# Antibody Fv design against a Rhodococcus (2Fe-2S)-binding protein

This site on the Rhodococcus (2Fe-2S)-binding protein mixes lysines and acidic side chains with tyrosines, prolines and a cysteine. A binder has to cover the nonpolar surfaces while leaving the neighboring charges either hydrated or paired.

Target sequence: MTKVTYHLPDGTSARIDVEPGETLMNAALRNNLPGIVAECGGSCACATCHVHLPKKYSYCFTPPTDEETDLIAYLDAADDESRLSCQLVVDDSDNEIHIRVADSR

Starting Fv: VH: EVQLVESGGGLVQPGGSLRLSCAASGFTSSDLHVHWVRQAPGKGLEWVAYIWSGMSKKYYADSVKGRFTISADTSKNTAYLQMNSLRAEDTAVYYCARPFHDDEDPLPTAVDLEYWGQGTLVTVSS VL: DIQMTQSPSSLSASVGDRVTITCRASQSIWKALAWYQQKPGKAPKLLIYSADTLQSGVPSRFSGSRSGTDFTLTISSLQPEDFATYYCQQDYKIPPTFGQGTKVEIK

Here is the predicted structure of the unmutated complex.
């Protein structure tokens, strides 16, 4: 069980237990976190699940695919820490991870 | 005071094995974030492997996958690189290195490899 | 893998010269690029991270810049201690990869 703290644009945070094999987007959605919207259902076809993953934690997940990288290039707030939370799948480790929910439109 | 010290280098025959150690001190966290980077004589830098002990995450360069194993003993603040099936092209100075992390900051600014050890020479020669 | 193409492979310069070293990434890496200095027999030393941010303790004559996938390390007025080999490195995607290095020599 991975514990993920989502740092929200308003400066508040939420700590969620994320199941192995679950995406960070789905965990945020089932907890009704603001700023993450699954318009494409997690198919990596849209950019509504934008988060910033600190480099410290980037090695906890698979690298972005070319498709994810292409979508990220169109995001207003994108930087080298940008990921789509629908692509961030936790494993069965007992870890604690912190991410920032992007301040998107 | 932050310090990384490599040890365990030496002369080894092709096909042989060697274990390198990277002892870390002066960091605020017991978690180990260690990269191994090597440099063949007269050549550039080549990334080799990475471990994050707190997450049990390990990564390897394609050139060493299946032959090298990275591990850590957090009680000793030490990372290890077990090198098996060594080849002449593995001859290099091996550095351990890590990024800076302030463990009290949950959202640290990414900083590349700020801390490096002195290097340990591995020579693979018949 | 992301290839980092560094140029030139070597250059000769005099103390006081402005020196420019370039590094091109094979795909977008945003600002996830670092510059390292290495002197013979020593470990590399981090100079610049995030493309343009100077590491603590590094003299202000060093600067970094980015234009798309092209990155530049500039030494505004070369000093005797700056004769070294310089490497760029991306850490946007695993595996982290280095440029081939640029050796800066005394003219």
């Amino acid at each position: 069980m991975t514990k993920v703290t989502y740092h929200l644009p308003d400066g508040t945070s939420a700590r969620i237990d994320v199941e192995p094999g679950e995406t960070l987007m789905n965990a945020a959605l089932r907890n009704n976190l603001p700023g993450i919207v699954a318009e494409c259902g997690g198919s990596c076809a849209c950019a509504t699940c934008h988060v910033h993953l600190p480099k410290k934690y980037s090695y906890c997940f698979t690298p972005p695919t070319d498709e994810e990288t292409d979508l990220i290039a169109y995001l207003d707030a994108a930087d080298d820490e940008s990921r789509l939370s629908c692509q961030l799948v936790v494993d069965d480790s007992d870890n604690e991870i912190h991410i920032r929910v992007a301040d998107s439109r | 005071e932050v310090q990384l010290v490599e040890s365990g280098g030496g002369l080894v025959q092709p096909g042989g094995s060697l274990r390198l150690s990277c002892a870390a001190s002066g960091f605020t966290s017991s978690d180990l974030h260690v990269h191994w980077v090597r440099q063949a004589p007269g050549k550039g830098l080549e990334w080799v492997a990475y471990i994050w002990s707190g997450m049990s995450k390990k990564y390897y360069a394609d050139s060493v996958k299946g032959r090298f194993t990275i591990s850590a003993d957090t009680s000793k603040n030490t990372a290890y690189l077990q090198m098996n099936s060594l080849r002449a092209e593995d001859t290099a100075v091996y550095y351990c290195a890590r990024p800076f992390h302030d463990d009290e900051d949950p959202l640290p600014t990414a900083v590349d490899l700020e801390y490096w050890g002195q290097g340990t020479l591995v020579t693979v020669s018949s | 893998d992301i290839q980092m193409t560094q140029s030139p492979s070597s250059l000769s310069a005099s103390v006081g010269d402005r020196v420019t070293i370039t590094c091109r990434a094979s795909q977008s890496i945003w600002k996830a690029l670092a510059w390292y200095q290495q002197k013979p027999g020593k470990a590399p030393k981090l100079l610049i991270y995030s493309a343009d941010t100077l590491q603590s303790g590094v003299p202000s004559r060093f600067s970094g810049s980015r234009s798309g996938t092209d990155f530049t390390l500039t030494i505004s007025s070369l000093q005797p201690e700056d004769f070294a080999t310089y490497y760029c490195q991306q850490d946007y995607k695993i595996p982290p990869t280095f440029g081939q290095g640029t050796k800066v020599e005394i003219k």

Binder residues carry H: for the heavy chain or L: for the light chain, and target residues have no prefix. Numbering runs sequentially along each chain rather than following an antibody scheme. All structures, and all effects of mutations on binding, are computed rather than measured. Each variant is built from and compared with the parent, the best design so far.

Variant 1. The mutations are M to F at position H:55 and A to L at L:32. The methionine lies against C60 and N95, the alanine against D80. This variant outperforms the start in silico and becomes the parent. H:F55 also reaches I97, L:L32 stays on D80, and the H:G54 backbone gains a hydrogen bond to N95. The ring may fill its patch better, though neither mutation is tested alone.

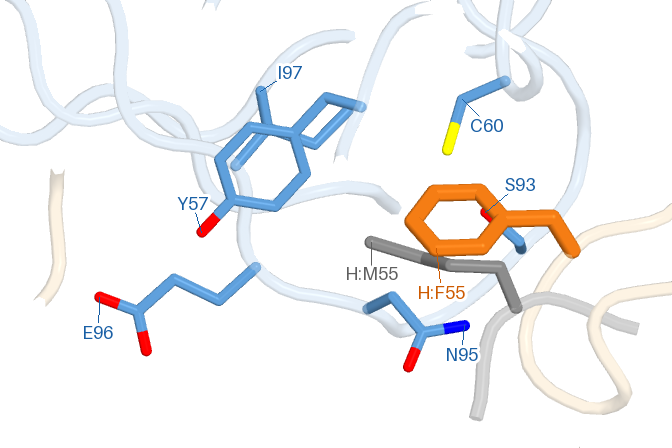
M to F at H:55 near C60, N95 and I97, with the old side chain gray, the new one orange and target residues blue. Throughout, dashed lines are the polar contacts of just the one model drawn; the discussion ignores those that don't recur across predictions.

Variant 2. F to H at H:55 accompanies P to A at L:96. The phenylalanine covers C60, N95 and I97, while the proline grazes Y59. The pair ranks far worse. H:H55 keeps only C60, L:A96 makes no lasting contact, and the H:G54 hydrogen bond disappears. A smaller, more polar ring probably covers this patch poorly.

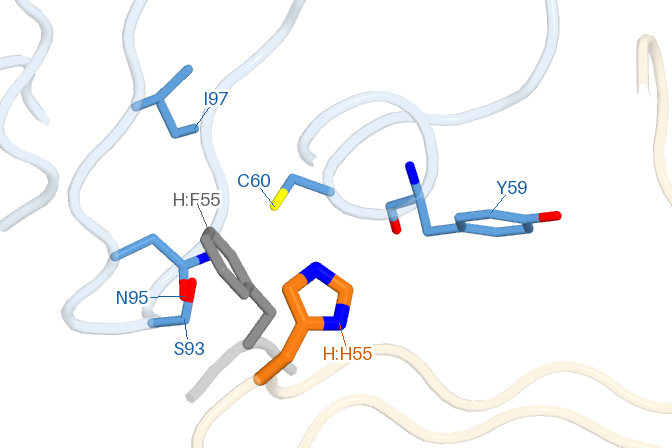
F to H at H:55, beside C60, N95 and I97.

Variant 3. W to E at H:52 replaces a ring touching K56, Y57 and C60, and P to W at L:96 replaces the proline skimming Y59. Together they are predicted to be severely damaging. The complex cannot be placed reliably, so the new contacts are unknown. Lost aromatic surface and crowding near Y59 are both possible causes.

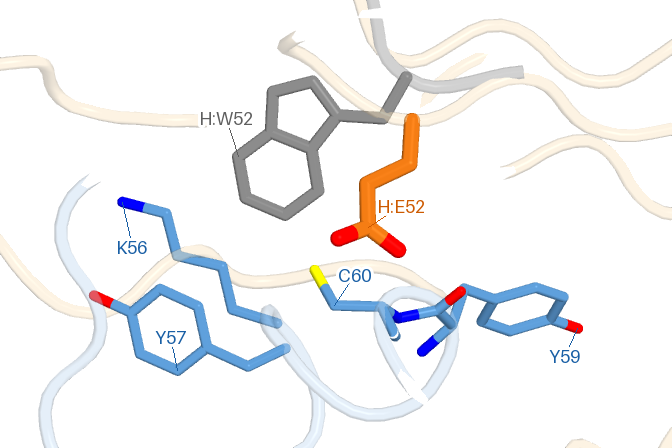
W to E at H:52, overlaid on the parent's pose near K56, Y57 and C60.

Variant 4. This variant combines W to R at H:52 with S to G at H:56. The tryptophan rests on K56, Y57 and C60, and the serine hydrogen-bonds to D91. By the model, it is far less likely to bind. No trustworthy arrangement emerges, so contacts cannot show which mutation is responsible.

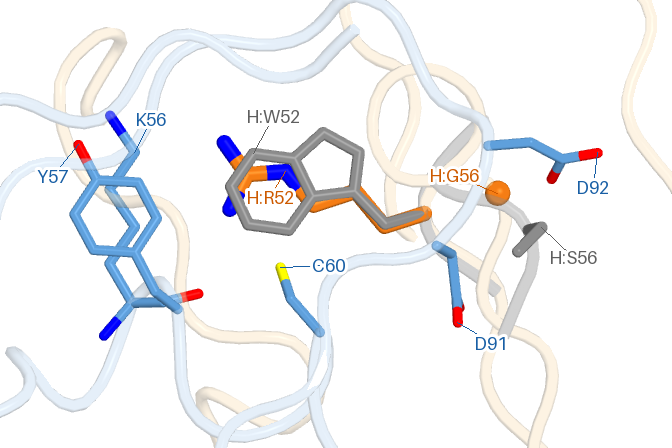
W to R at H:52 and S to G at H:56, overlaid on the parent's pose near K56, Y57 and D91.

Variant 5. F to L at H:55 alters the contact with C60, N95 and I97, and W to N at L:30 alters that with A78, D79 and D80. The variant underperforms badly in silico. Its binding geometry is uncertain, but giving up both aromatic rings plausibly removes too much contact surface.

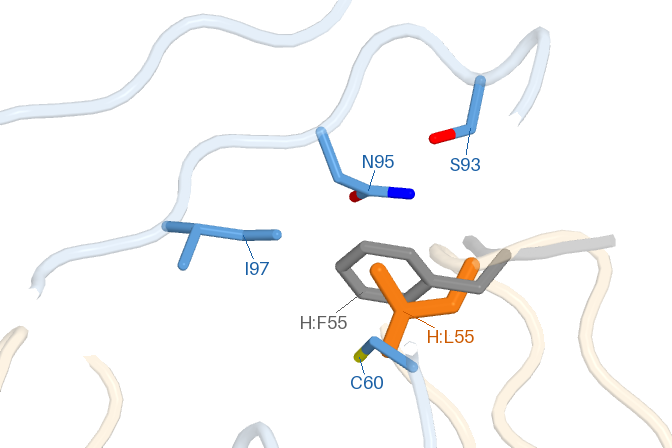
F to L at H:55, superimposed on the parent's pose beside C60, N95 and I97.

Variant 6. W to R at H:52 is paired with I to L at L:94. The tryptophan meets K56, Y57 and C60, and the isoleucine meets Y59 and P63. The combination is expected to hurt greatly. Without a dependable model of the complex, the cause remains open.

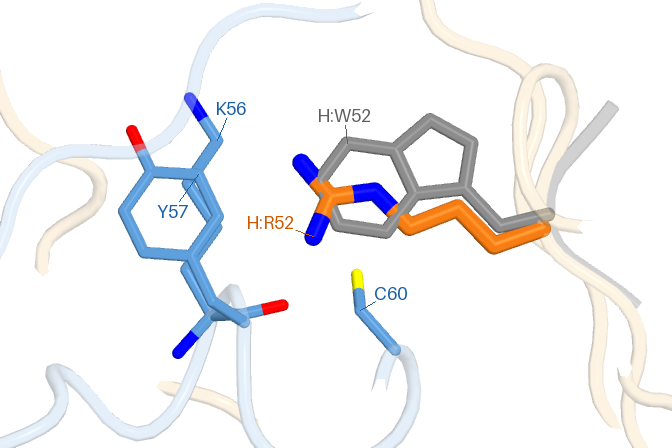
W to R at H:52, placed on the parent's pose with K56, Y57 and C60.

Variant 7. The mutations are H to F at H:101, which touches K56, and L to S at L:32, which touches D80. The variant ranks better and becomes the parent. H:F101 stays against K56, while L:S32 hydrogen-bonds to K55 and D80. Nearby, H:V111 gains contact with K55 and L:Y92 with D80. A hydroxyl probably suits this charged spot better than leucine, although the phenylalanine may also contribute.

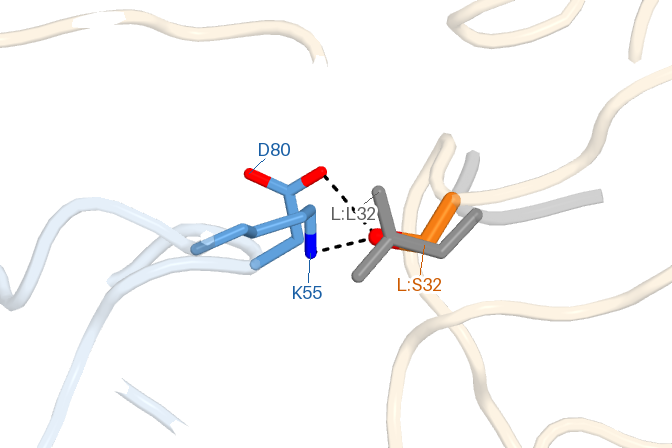
L to S at L:32, with K55 and D80.

Variant 8. Y to W at H:50 comes with K to N at L:31. The tyrosine lies against Y59, and the lysine only brushes D80. Both mutations together are predicted to be tolerated, with no clear gain, so the parent stays. H:W50 retains Y59 and L:N31 has no persistent partner. Small gains and losses elsewhere may cancel.

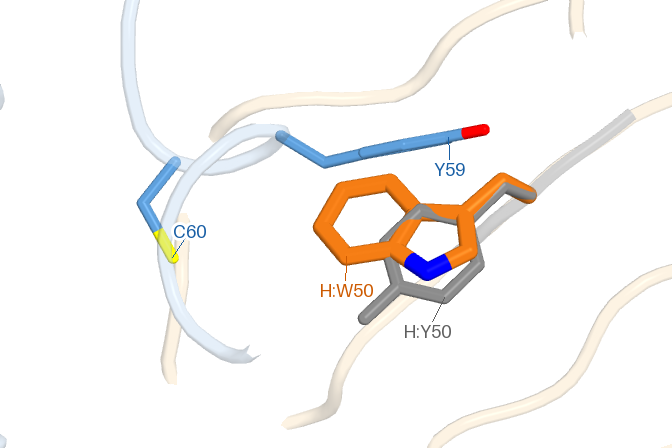
Y to W at H:50, next to Y59 and C60.

Variant 9. W to E at H:52 joins K to Y at H:57. The tryptophan contacts K56, Y57 and C60; the lysine lies along C60 and F61 and forms a salt bridge with D91. This variant underperforms in silico. H:E52 merely skims K56 and C60, while H:Y57 rests on C60, F61 and T62. Glutamate's poor coverage may explain the loss, though the salt bridge is gone too.

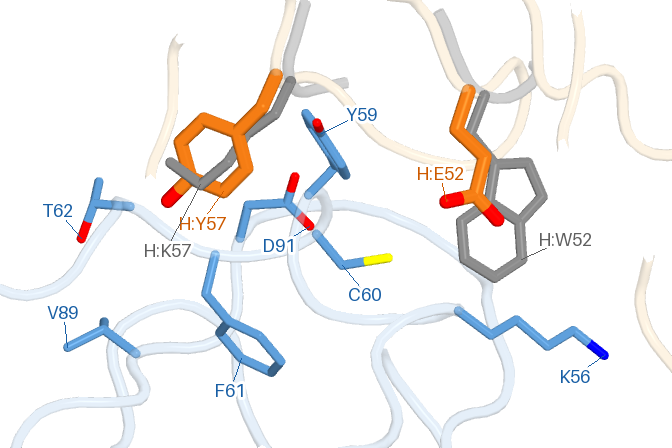
W to E at H:52 and K to Y at H:57, near K56, C60, F61 and D91.

Variant 10. K to Y at H:57, the lysine contacting C60, F61 and D91, is combined with V to G at H:111, which touches K55. The variant ranks about level with the parent and is not kept. H:Y57 hydrogen-bonds to D91, S93 and N95, and H:G111 hardly reaches K55. The salt bridge appears dispensable, which points to the glutamate as the liability in variant 9.

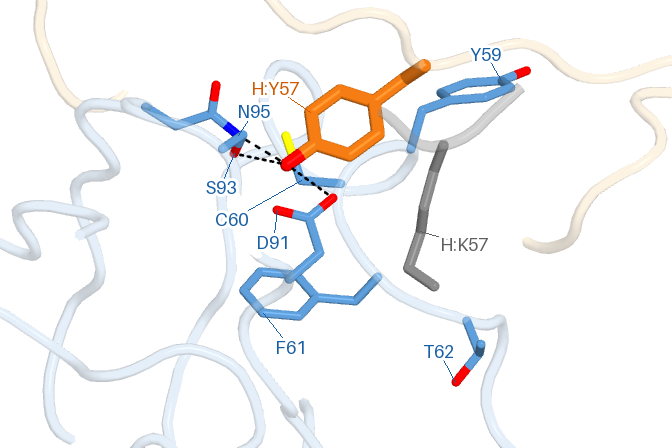
K to Y at H:57, among C60, D91, S93 and N95.

Variant 11. The mutations are G to E at H:54, whose backbone bonds to N95, and L to K at H:107, which nestles among H7, P54, H98 and R100. They are expected to hurt. H:E54 keeps the backbone bond, but H:K107 disengages, and H:S56 loses its hydrogen bond to D91. The leucine's patch seems to prefer a nonpolar side chain, and R100 may repel lysine.

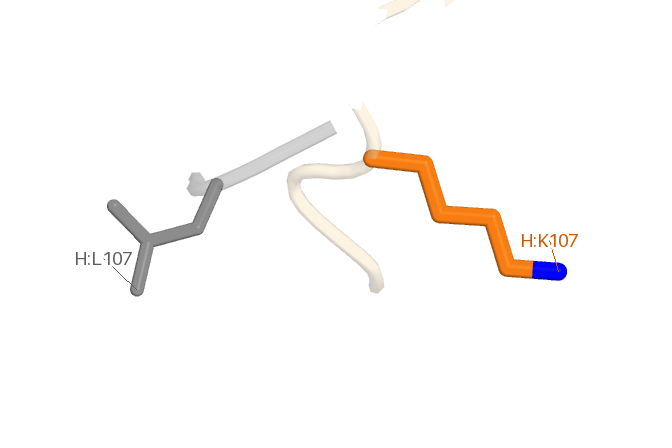
L to K at H:107, with the parent overlaid on the new pose and no target residue close enough to draw.

Variant 12. H to K at H:33 accompanies F to L at H:101. The histidine grazes K56, and the phenylalanine sits against it. The model finds this variant less likely to bind. Neither new residue holds a contact, and the H:P106 backbone loses its hydrogen bond to Y57. A flat ring may support K56 better than leucine does, and the added positive charge may be unwelcome.

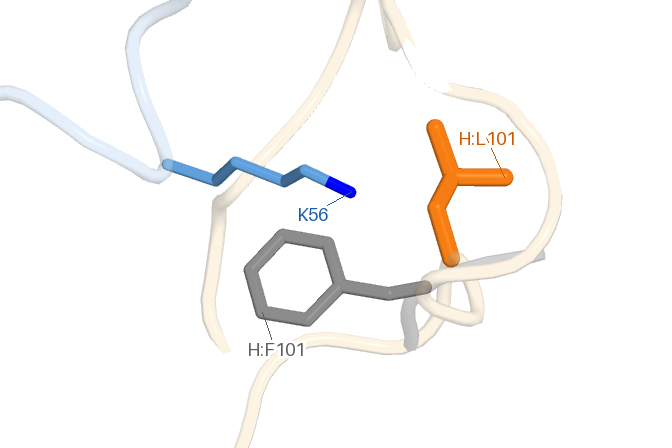
F to L at H:101, beside K56.

Variant 13. S to A at L:32 changes the hydrogen-bond partner of K55 and D80, and I to L at L:94 changes the neighbor of Y59 and P63. The result ranks worse. L:A32 touches D80 without those bonds, and L:L94 keeps Y59 but loses P63. Either the missing hydroxyl or the altered branching could be responsible.

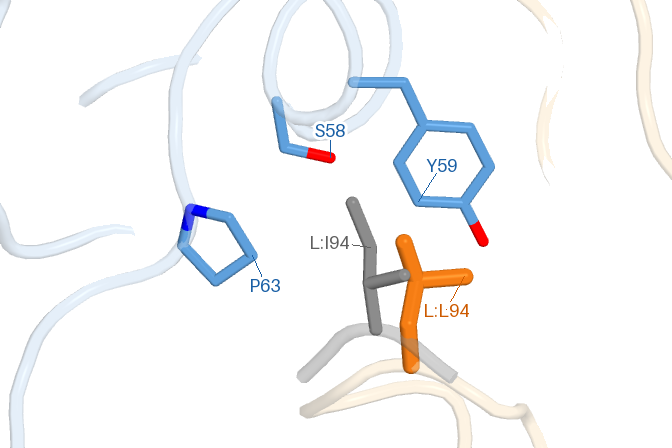
I to L at L:94, near S58, Y59 and P63.

Variant 14. S to T at H:56, which hydrogen-bonds to D91, is paired with V to G at H:111, which contacts K55. The predicted effect is neutral, and the parent is retained. Threonine preserves the bond, presumably because it also carries a hydroxyl. Glycine again leaves K55 nearly untouched, suggesting that the valine contributes little.

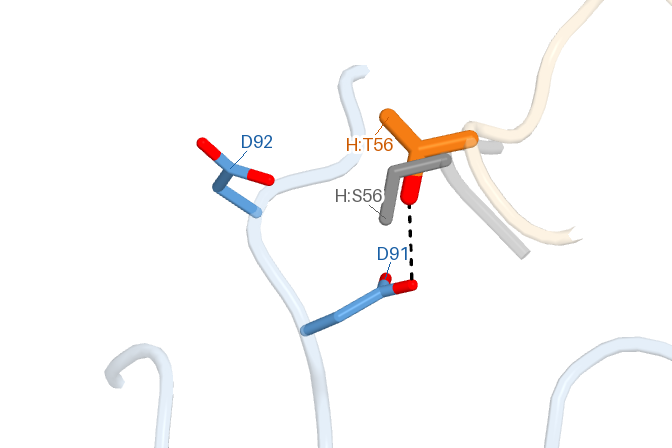
S to T at H:56, with D91 and D92.

Variant 15. V to I at H:111 comes with P to L at L:96. The valine meets K55, and the proline brushes Y59. In silico the variant roughly matches the parent, which stays. H:I111 has no regular contact, and L:L96 remains at the edge of Y59. Both original contacts seem peripheral enough to allow these aliphatic swaps.

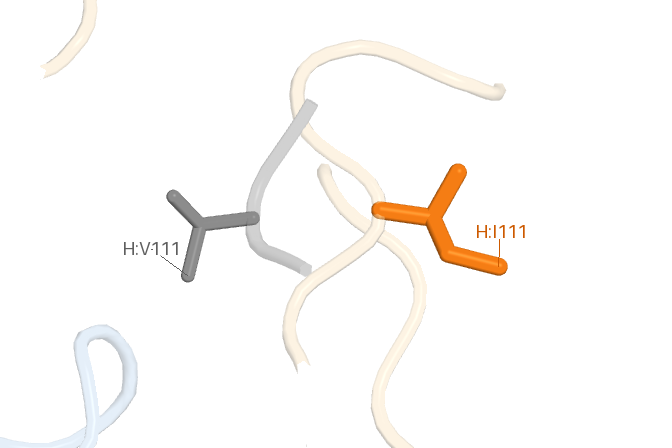
V to I at H:111, with the parent overlaid on the new pose and no target residue within drawing range.

Variant 16. W to R at H:52 is paired with I to A at L:94. The tryptophan touches K56, Y57 and C60, and the isoleucine touches Y59 and P63. The pair is predicted to be advantageous and gives the new parent. H:R52 lies along K56 and Y57 and hydrogen-bonds to the K56 backbone, despite the nearby like charge. L:A94 retains Y59 and P63, while H:K57 loses its salt bridge. Because the same arginine appears in variants 4 and 6, its value probably depends on context, perhaps the smaller L:94 or the mutations inherited from variant 7.

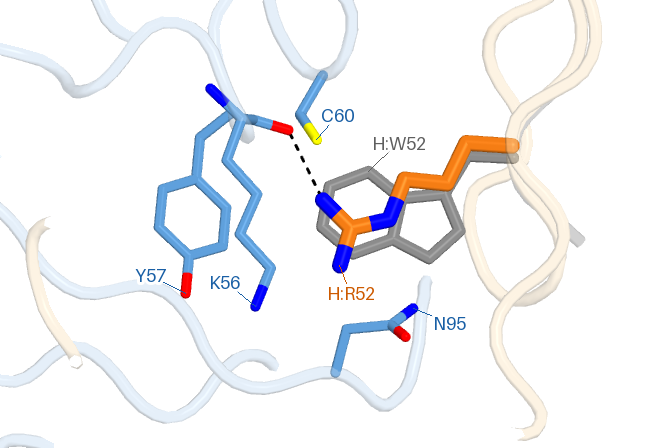
W to R at H:52, alongside K56, Y57, C60 and N95.

Variant 17. F to Y is made at both H:55, which covers C60, N95 and I97, and H:101, which covers K55 and K56. The variant ranks about the same and is not carried forward. Both rings keep their contacts, and H:Y55 adds a hydrogen bond to the E96 backbone. That bond may only repay the cost of stripping water from the hydroxyl.

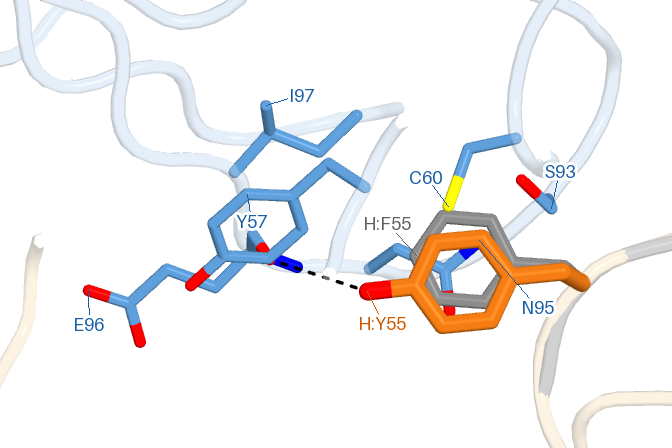
F to Y at H:55, near C60, N95, E96 and I97.

Variant 18. The mutations are A to L at L:94, which contacts Y59 and P63, and P to F at L:96, which now rests on Y59. They are predicted to be strongly damaging. Both new residues touch Y59, but L:L94 misses P63, H:H35 leaves Y59 and H:R52 leaves Y57. Added bulk probably shifts the interface, at a cost that new H:D112 bonds to K55 and Y59 do not offset.

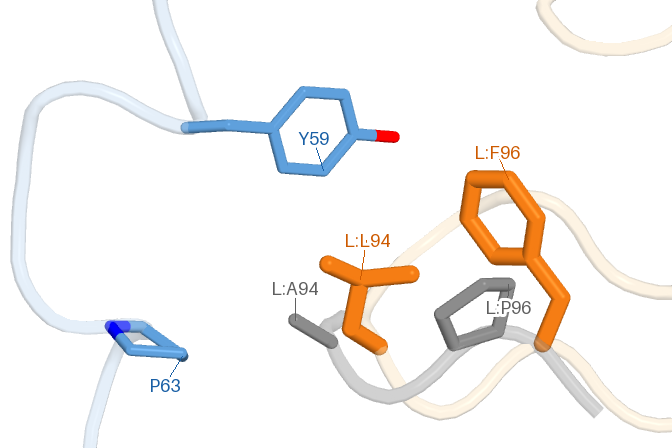
A to L at L:94 and P to F at L:96, with Y59 and P63.

The best design overall is variant 16, which ranks far better than the start and has a confidently predicted interface. It differs from the start by H:R52, H:F55, H:F101, L:S32 and L:A94.

Final Fv: VH: EVQLVESGGGLVQPGGSLRLSCAASGFTSSDLHVHWVRQAPGKGLEWVAYIRSGFSKKYYADSVKGRFTISADTSKNTAYLQMNSLRAEDTAVYYCARPFFDDEDPLPTAVDLEYWGQGTLVTVSS VL: DIQMTQSPSSLSASVGDRVTITCRASQSIWKSLAWYQQKPGKAPKLLIYSADTLQSGVPSRFSGSRSGTDFTLTISSLQPEDFATYYCQQDYKAPPTFGQGTKVEIK

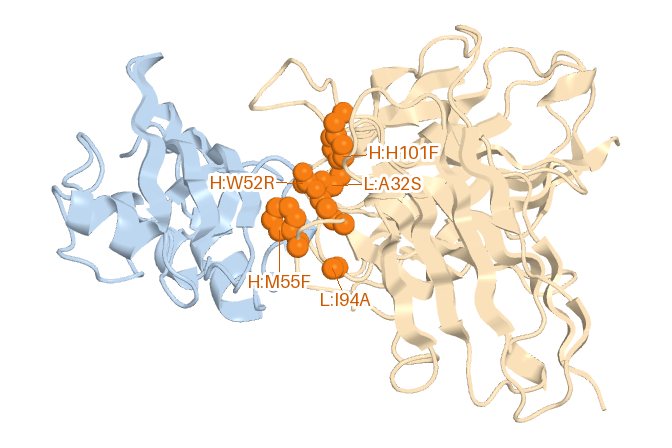
The whole final complex, with the target pale blue, the binder pale orange and side chains that differ from the start as orange spheres.

The predictions favor a binder that surrounds Y59 without crowding it, using H:H35, H:Y50, H:Y59, L:A94 and L:P96. Alanine or isoleucine at L:94 also reaches P63, whereas every variant with leucine there ranks worse. At L:96 leucine is tolerated, but alanine and aromatic rings appear only in variants that rank far worse.

Around K55, K56 and D80, the model prefers a small hydrogen-bonding residue at L:32 and phenylalanine or tyrosine at H:101. H:52 appears to need a large side chain spanning K56 and Y57: tryptophan, or arginine in the final design's setting, but not glutamate.

Elsewhere, the predictions favor phenylalanine or tyrosine at H:55 over C60, N95 and I97, and a hydroxyl at H:56 for D91. They also support keeping tryptophan at L:30 and leucine, rather than lysine, at H:107. H:111 and the H:57 salt bridge seem to matter less. Since all mutations come in pairs, these preferences for single positions remain inferences.